The target is a DUF1849 family protein from Alphaproteobacteria.

Target sequence: MKSQYIKTGCVTLLSGMMFFSVVQPGLAGAVVAHRAFYEMTIGEMNKNSSVLSVSGRSAYSVERDCDGWRSVEDYVIEFGGAGGNVQRILSHFESWEADAGDKYSFDIEEKSTFEGDKQFGGFAQMTEQGGDAVFTNELNDKIVLPSDTYFPMQHVEEIIESANAGTRIIAASVFTGAEPEDALMTTNTVIGGWRSSAAPNSFGGFADKGFWPVHVAYFKPLATASEPSYEINFSLQSNGVVRDYEIDYGEFSIKANLLNIEDVSLPVCN

Starting binder sequence: SVRARLKFLARQLLKSDDEEDKEAIYNYMIALLDENFTEEEEEEKEIIEELLEKIYNDYSYFFFILYYFL

Backbone model:
């Protein structure tokens, strides 16, 4: 019984991690291209948690393309449960997002101990009236995108712009892709005040003088659930680098702390 | 749903230790109530507003009552 619950809960919950593209430089000089590596451990857990331990690593890169952003997120995570069950999940997520915020493409591959292998890919487009997304393996299944939909980089840029303007709370729809049922989410974001805190020396040129604590709640569209599907809390530098983040699934949370950050190549645009 | 959004925001209101953040969250929640509750729901809306005001004024025990009510 516990092993089946762990399989289902763990895989569904990891979809939220794929959608977390908080580290993304905009086309303005405020956000920078980079590659960041995180160590993942268990955060909080309640008495009823089927997950008792988390051990993992993730790598997130965001690089300039001449007209947009190319992102890659890789992670490997092991979840330990009460019955001694271990689920291991490997994920590879790629995306491209146009600077104009009107085009987005994605591809994800997941390998799971208990749920097997999954692959999803697709593309989305936005206009002033709204948009749509299609999955390449089910072209007949369009997802309608509300006119307030952001792709992941646009969403991060909106958070930074709002923080700089002193706005504390924003609402948006976000389309990240991945599984069709989790690809489009509505969100509320609470932006805390700037915290003066020097980055560790290991950040090098990516260091900032502080960060905003940011809290994002994710809700399935049209759902009547009394709680968010999950929440992501992160420490966001003004240049888009995330110092740490936490994904809160309710029963337990996953904490991720930055291990290392590297430069990435810049494109040659002729 | 509106109720799920209010639960999230109430947790953020309770956790906040910055007066400007608290005021922003409180005002946003009031606006959500005004935009999403009908005249037929006015009594329920008034109860929620009263509980929110108590939480905003640091009577944090009312958070559990609000959370249950939502």
């Amino acid at each position: 019984m516990k092993s089946q619950y762990i399989k289902t809960g763990c895989v569904t919950l990891l979809s939220g991690m794929m959608f977390f593209s908080v580290v993304q430089p905009g086309l303005a000089g405020a956000v920078v291209a980079h590659r960041a590596f995180y160590e993942m451990t268990i955060g909080e857990m309640n008495k009823n948690s089927s997950v008792l331990s988390v051990s993992g690593r993730s790598a997130y890169s965001v690089e300039r393309d001449c007209d947009g952003w190319r992102s890659v997120e890789d992670y490997v995570i092991e979840f330990g449960g009460a019955g001694g069950n271990v689920q291991r999940i490997l994920s590879h997520f790629e995306s491209w997002e146009a600077d104009a915020g009107d085009k987005y493409s994605f591809d994800i591959e997941e390998k799971s101990t208990f749920e097997g292998d999954k692959q999803f890919g697709g593309f989305a487009q936005m206009t002033e009236q709204g948009g749509d997304a299609v999955f390449t393996n089910e072209l007949n299944d369009k997802i309608v995108l509300p006119s307030d939909t952001y792709f992941p980089m646009q969403h991060v840029e909106e958070i930074i712009e709002s923080a700089n303007a002193g706005t504390r709370i924003i609402a948006a729809s976000v389309f990240t892709g991945a599984e069709p049922e989790d690809a489009l989410m509505t969100t509320n974001t609470v932006i805390g005040g700037w915290r003066s805190s020097a980055a560790p020396n290991s950040f090098g040129g990516f260091a900032d003088k502080g960060f905003w604590p940011v809290h994002v709640a994710y809700f399935k569209p049209l759902a009547t659930a009394s709680e968010p599907s999950y929440e992501i809390n992160f420490s966001l530098q003004s240049n888009g680098v995330v110092r740490d983040y936490e994904i809160d699934y309710g029963e337990f949370s996953i904490k991720a702390n930055l291990l290392n950050i590297e430069d990435v190549s810049l494109p040659v645009c002729n | 749903s509106v109720r799920a959004r209010l639960k999230f925001l109430a947790r953020q209101l309770l956790k906040s230790d910055d007066e400007e953040d608290k005021e922003a969250i409180y005002n946003y929640m009031i606006a959500l109530l005004d935009e999403n509750f009908t005249e037929e729901e006015e009594e329920e809306k008034e109860i929620i507003e009263e509980l929110l005001e108590k939480i905003y004024n640091d009577y944090s025990y009312f958070f559990f009552i609000l959370y249950y009510f939502l």

Nothing here is measured: every structure and every effect on binding is a computed prediction.

## Mutant 1: F8H and D21Y

Consider F8H with D21Y, which sharply worsens predicted binding. In the baseline, Phe8 on the binder's first helix rests against target Asn188, Val190, His215, Ala217 and Glu231, while Asp21 on the second helix forms a salt bridge with target Arg168. The mutant has no reliable pose, so its contacts cannot be read. Histidine is more polar than phenylalanine and tyrosine lacks aspartate's charge; either change could be responsible.

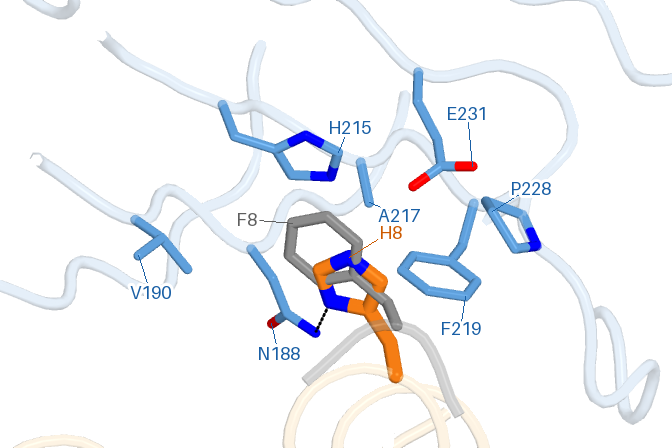
F8H near target Asn188, Val190 and His215, with the old side chain gray, the new one orange and target residues blue. Throughout, dashed lines are the polar contacts of just the one model drawn; the text counts only contacts that most of the models share.

## Mutant 2: D21Y and Y28L

In this binder, D21Y with Y28L greatly reduces predicted binding. Binder Tyr28, on the second helix, normally touches target Ile169 and hydrogen-bonds to target Asn188. Leucine cannot make that bond, and position 21 again loses its charge. No dependable pose emerges.

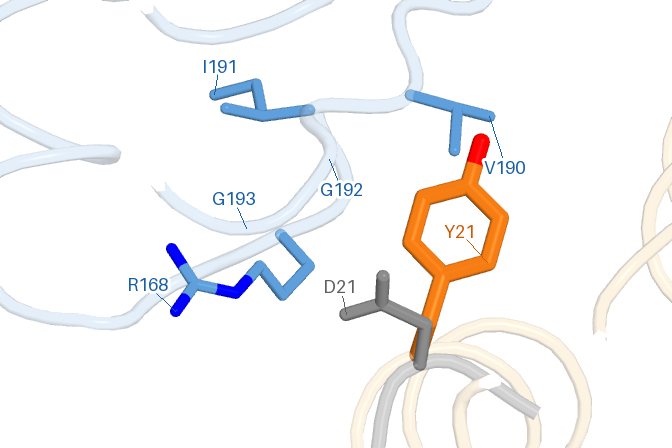
D21Y near target Arg168 and Val190.

## Mutant 3: A4K and Y67W

Swapped into the baseline, A4K and Y67W severely impair modelled binding. Ala4, on the binder's first helix, sits against target Phe219, Ser226 and Glu227; Tyr67, on its fourth, hydrogen-bonds to that same glutamate. Lysine may crowd the first site, and tryptophan lacks the hydroxyl, but the placement is too uncertain to tell.

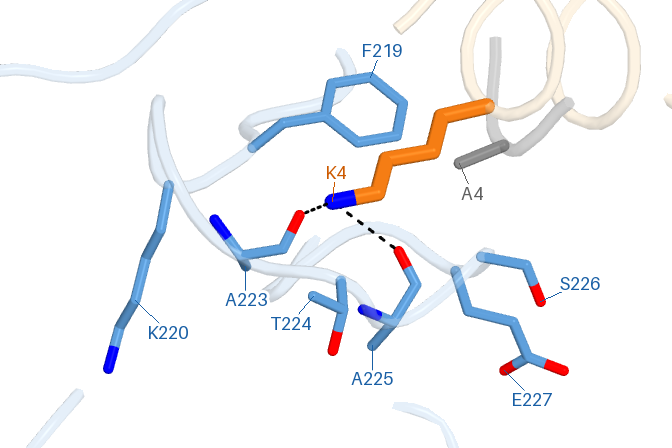
A4K near target Phe219, Ser226 and Glu227.

## Mutant 4: S1Y and R11N

Consider S1Y with R11N, which weakens predicted binding. In the baseline, binder Ser1 hydrogen-bonds to the backbone of target Ala225, and first-helix Arg11 pairs with target Glu231. Short, neutral asparagine cannot replace that salt bridge. With no settled pose, the tyrosine's contribution is unknown.

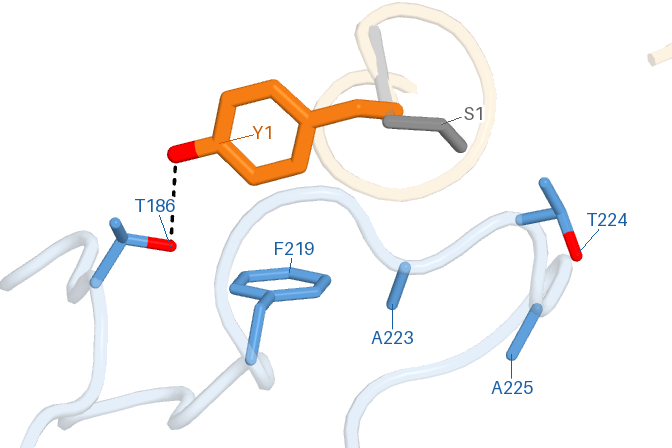
S1Y near target Phe219 and Ala225.

## Mutant 5: R5L and Y28R

In this binder, R5L with Y28R reduces expected binding. Binder Arg5 reaches from the first helix to hydrogen-bond with target Thr186 and Asn188 and lie against target Phe219. Leucine gives up those bonds, while arginine at 28 would put charge beside hydrophobic target Ile169. Both are plausible costs, though the pose is unresolved.

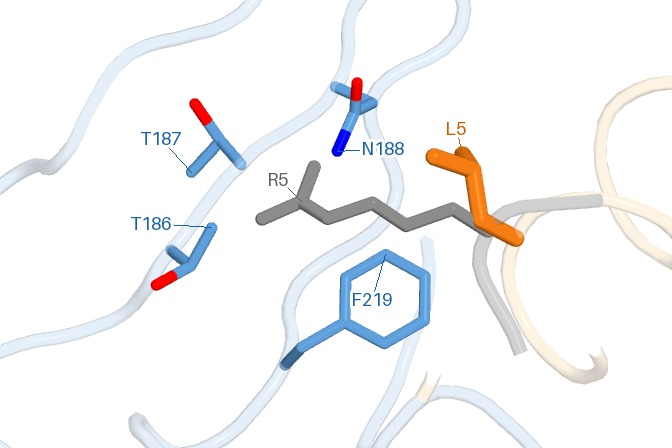
R5L near target Thr186, Asn188 and Phe219.

## Mutant 6: A4I and D21Q

Swapped into the baseline, A4I and D21Q impair predicted binding. Isoleucine adds branched bulk where alanine meets target Phe219, and glutamine removes a negative charge near target Arg168. The mutant cannot be placed reliably, and the two effects cannot be separated.

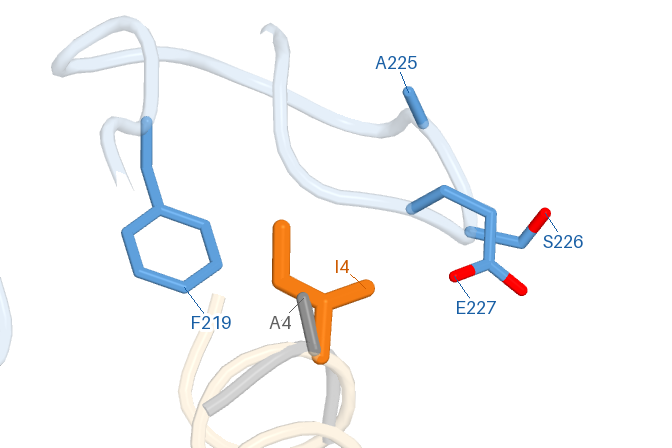
A4I near target Phe219, Ser226 and Glu227.

## Mutant 7: R11Y and E20Q

Consider R11Y with E20Q, which greatly worsens modelled binding. The baseline has salt bridges from binder Arg11 to target Glu231 and from second-helix Glu20 to target Arg168. Both replacements are neutral, so lost charge pairing may explain why no convincing pose remains.

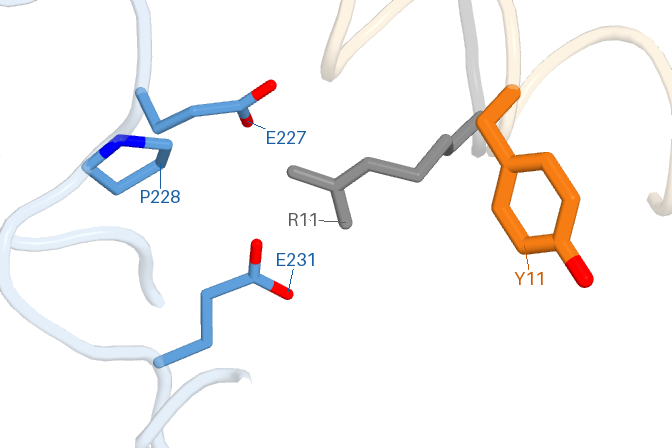
R11Y, laid onto the baseline pose, near target Glu227 and Glu231.

## Mutant 8: A4L and A24R

In this binder, A4L with A24R strongly reduces predicted binding. Binder Ala24, on the second helix, touches target Arg168, so an arginine there risks crowding and repulsion. Leucine may likewise be too large beside target Phe219. Without a trustworthy pose, both remain inferences.

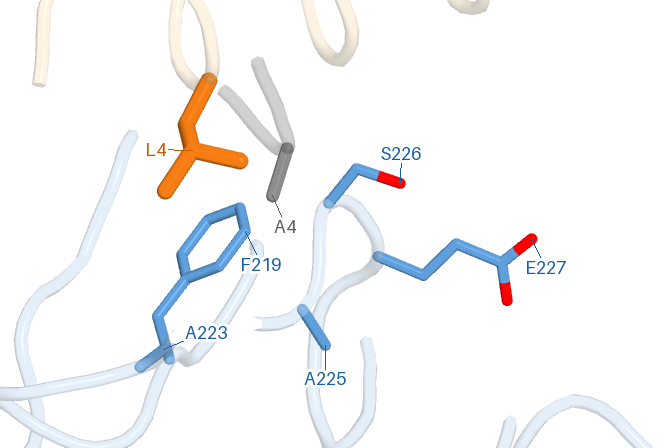
A4L near target Phe219, Ser226 and Glu227.

## Mutant 9: Q12H and Y28I

Swapped into the baseline, Q12H and Y28I badly impair expected binding. Binder Gln12, on the first helix, lies against target Val190 and His215, where a rigid histidine ring may fit less easily. Isoleucine at 28 cannot hydrogen-bond to target Asn188. The pose is again uncertain.

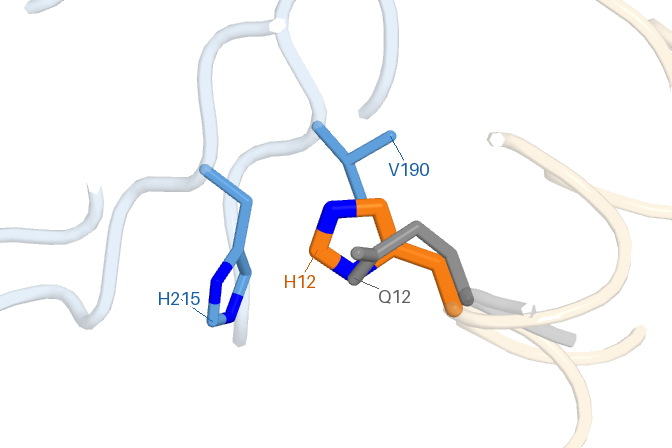
Q12H, laid onto the baseline pose, near target Val190 and His215.

## Mutant 10: S1M and D21E

Consider S1M with D21E, which greatly improves predicted binding. Binder Met1 trades serine's hydrogen bond to the target Ala225 backbone for contact with target Phe219 and Pro221, nonpolar rings that suit a flexible, greasy side chain. Binder Glu21 lies against target Val190 instead of pairing with target Arg168, which gains a salt bridge from binder Asp18.

Position 21 therefore need not supply that bridge itself. The gain could come from the methionine, the rearranged charges or both. This mutant becomes the baseline.

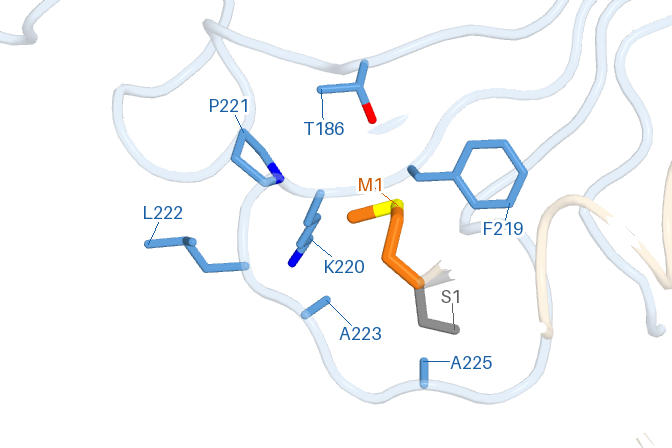
S1M near target Phe219, Pro221 and Ala225.

## Mutant 11: A4T and E20S

In this binder, A4T with E20S sharply reduces modelled binding. Threonine brings a branch and a hydroxyl to alanine's site beside target Phe219, and serine cannot keep Glu20's salt bridge with target Arg168. Either might account for the lack of a reliable pose.

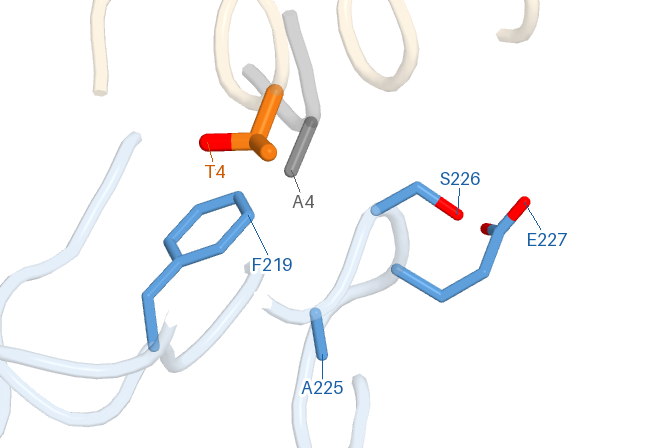
A4T near target Phe219, Ser226 and Glu227.

## Mutant 12: K7R and Q12V

Swapped into the baseline, K7R and Q12V leave predicted binding about the same. On the binder's first helix, Lys7 pairs with target Glu227; Arg7 instead touches target Ser226 and hydrogen-bonds to its backbone. Val12 keeps glutamine's contacts with target Val190 and His215, and binder Asp17 gains a salt bridge with target Arg195. Gains and losses may cancel. Neither mutation is kept.

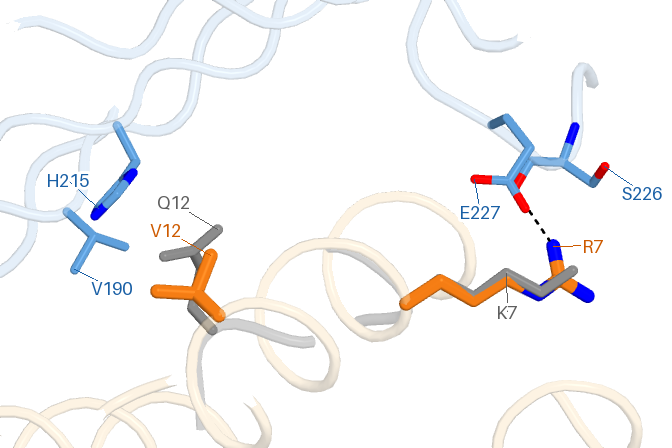
K7R and Q12V near target Ser226, Glu227, Val190 and His215.

## Mutant 13: K7R and Y61E

Consider K7R with Y61E, which improves predicted binding. Here binder Arg7 retains the salt bridge with target Glu227 while touching target Ser226 and hydrogen-bonding to both its side chain and backbone. Arginine's broad charged head can serve several partners at once.

Position 61, on the binder's fourth helix, has no lasting target contact before or after. The contacts point to Arg7, but it brought no net gain alongside Q12V, so Glu61 may contribute indirectly. Both mutations join the baseline.

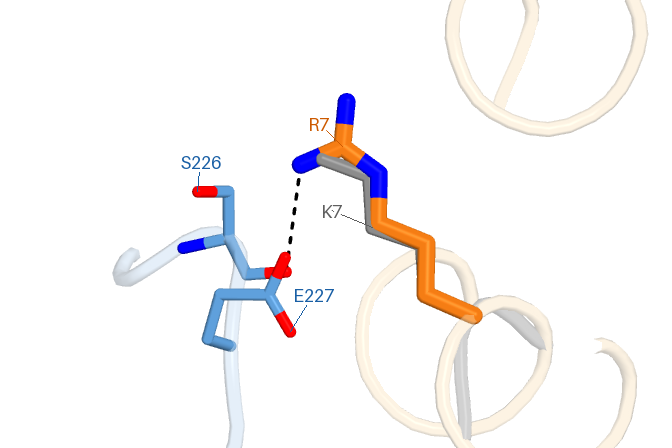
K7R near target Ser226 and Glu227.

## Mutant 14: L9F and A24I

In this binder, L9F with A24I reduces expected binding. First-helix Leu9 only grazes target Val190, whereas Phe9 meets target Ile169, Asn188 and Val190. Binder Ile24 adds target Ile169 to alanine's contact with target Arg168.

Elsewhere, binder Arg5 loses a hydrogen bond to the target Thr187 backbone and its packing against target Asn188, and binder Arg7 no longer rests on target Ser226. The added bulk may shift the first helix, costing more than the new contacts return.

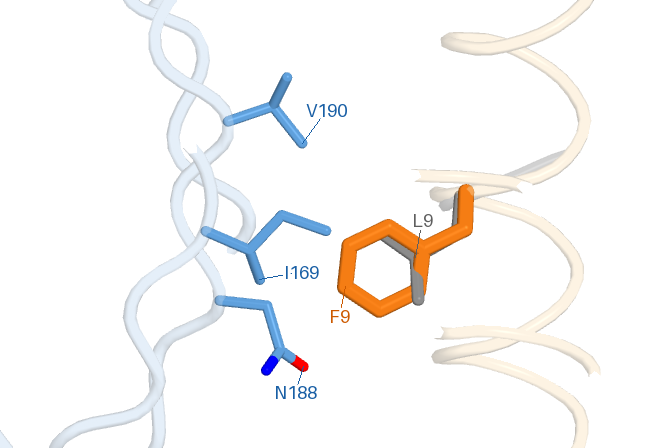
L9F near target Ile169, Asn188 and Val190.

## Mutant 15: R5L and F8E

Swapped into the baseline, R5L and F8E severely impair predicted binding. Leucine forfeits binder Arg5's hydrogen bonds to target Thr186, Thr187 and Asn188. Glutamate replaces binder Phe8's ring with a charge near target Val190 and Ala217, where it could also repel target Glu231. No credible pose is found.

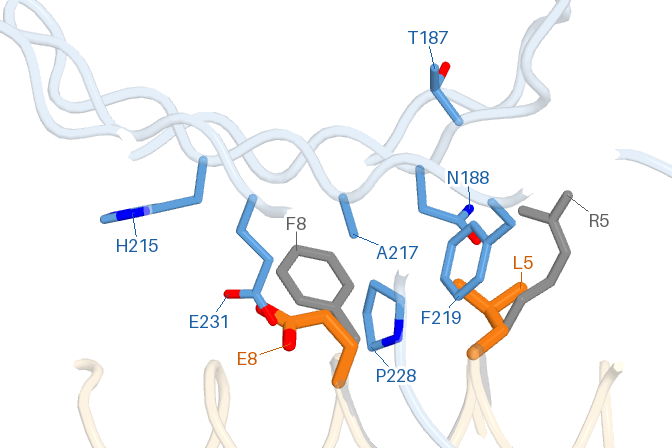
F8E and R5L, laid onto the baseline pose, near target Asn188, His215, Phe219 and Glu231.

## Mutant 16: R11Q and E20R

Consider R11Q with E20R, which greatly worsens modelled binding. Binder Arg11 now bridges both target Glu227 and Glu231, which neutral glutamine cannot do. E20R turns a partner of target Arg168 into a like charge. The pose is unreliable, plausibly because both charge pairings are disrupted.

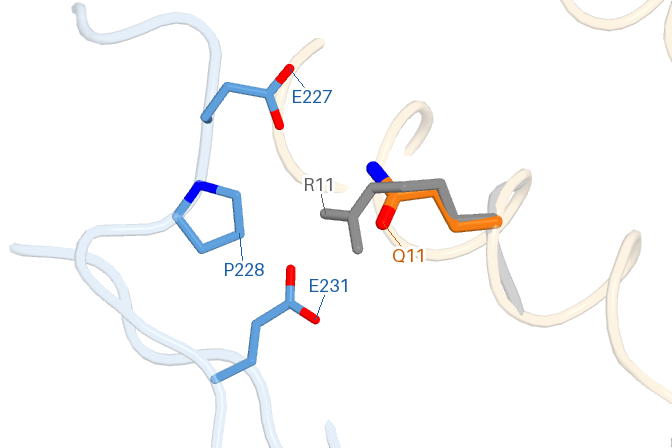
R11Q, laid onto the baseline pose, near target Glu227 and Glu231.

## Mutant 17: A4V and D18Y

In this binder, A4V with D18Y reduces predicted binding. Binder Val4 keeps alanine's contacts and adds target Pro228, so a small branched residue can fit. In the loop after the binder's first helix, Asp18 pairs with target Arg168 and hydrogen-bonds to the target Gly193 backbone; Tyr18 merely touches Gly193. Those lost bonds are a likely cost, although valine's share is unknown.

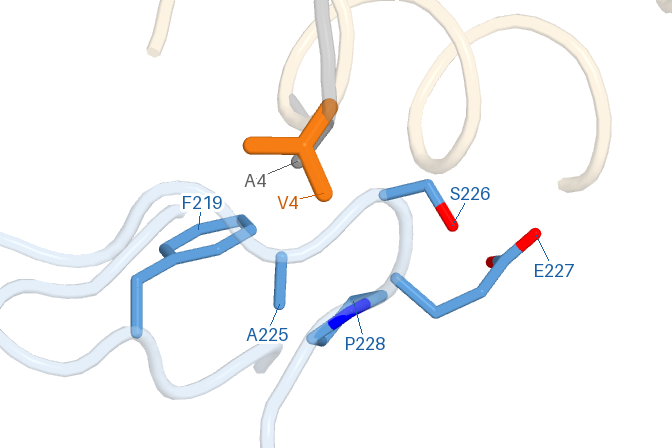
A4V near target Phe219, Glu227 and Pro228.

## What the target wants

The best design is mutant 13, carrying S1M, K7R, D21E and Y61E, with far better predicted binding than the start.

Final binder sequence: MVRARLRFLARQLLKSDDEEEKEAIYNYMIALLDENFTEEEEEEKEIIEELLEKIYNDYSEFFFILYYFL

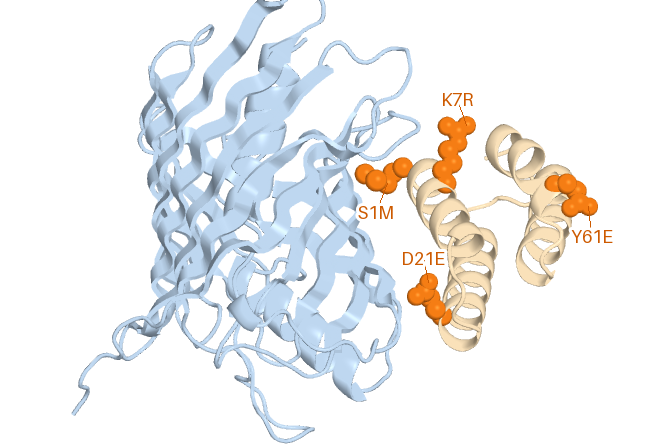
The final complex, with the target pale blue, the binder pale orange and side chains that differ from the start as orange spheres.

Because the mutations come in pairs, each preference is an inference. Along the binder's leading end and first helix, the predictions favor nonpolar Met1 against target Phe219 and Pro221, small Ala4 beside target Phe219, and aromatic Phe8 over target Val190, His215 and Ala217. They favor Arg5 for hydrogen bonds to target Thr186 through Asn188, Arg7 for target Ser226 and Glu227, and Arg11 for target Glu227 and Glu231. Position 12 appears to accept glutamine or valine.

Further along the binder, they favor acidic residues: Asp17 for target Arg195, Asp18 and Glu20 for target Arg168, and Glu21 beside target Val190. Binder Tyr28 and Tyr67 combine packing with hydrogen bonds, to target Asn188 and Glu227 respectively.

The predictions argue against removing or reversing these charges, making position 8 polar, replacing Tyr28, and adding bulk at positions 4, 9 or 24, even where a larger side chain touches more of the target.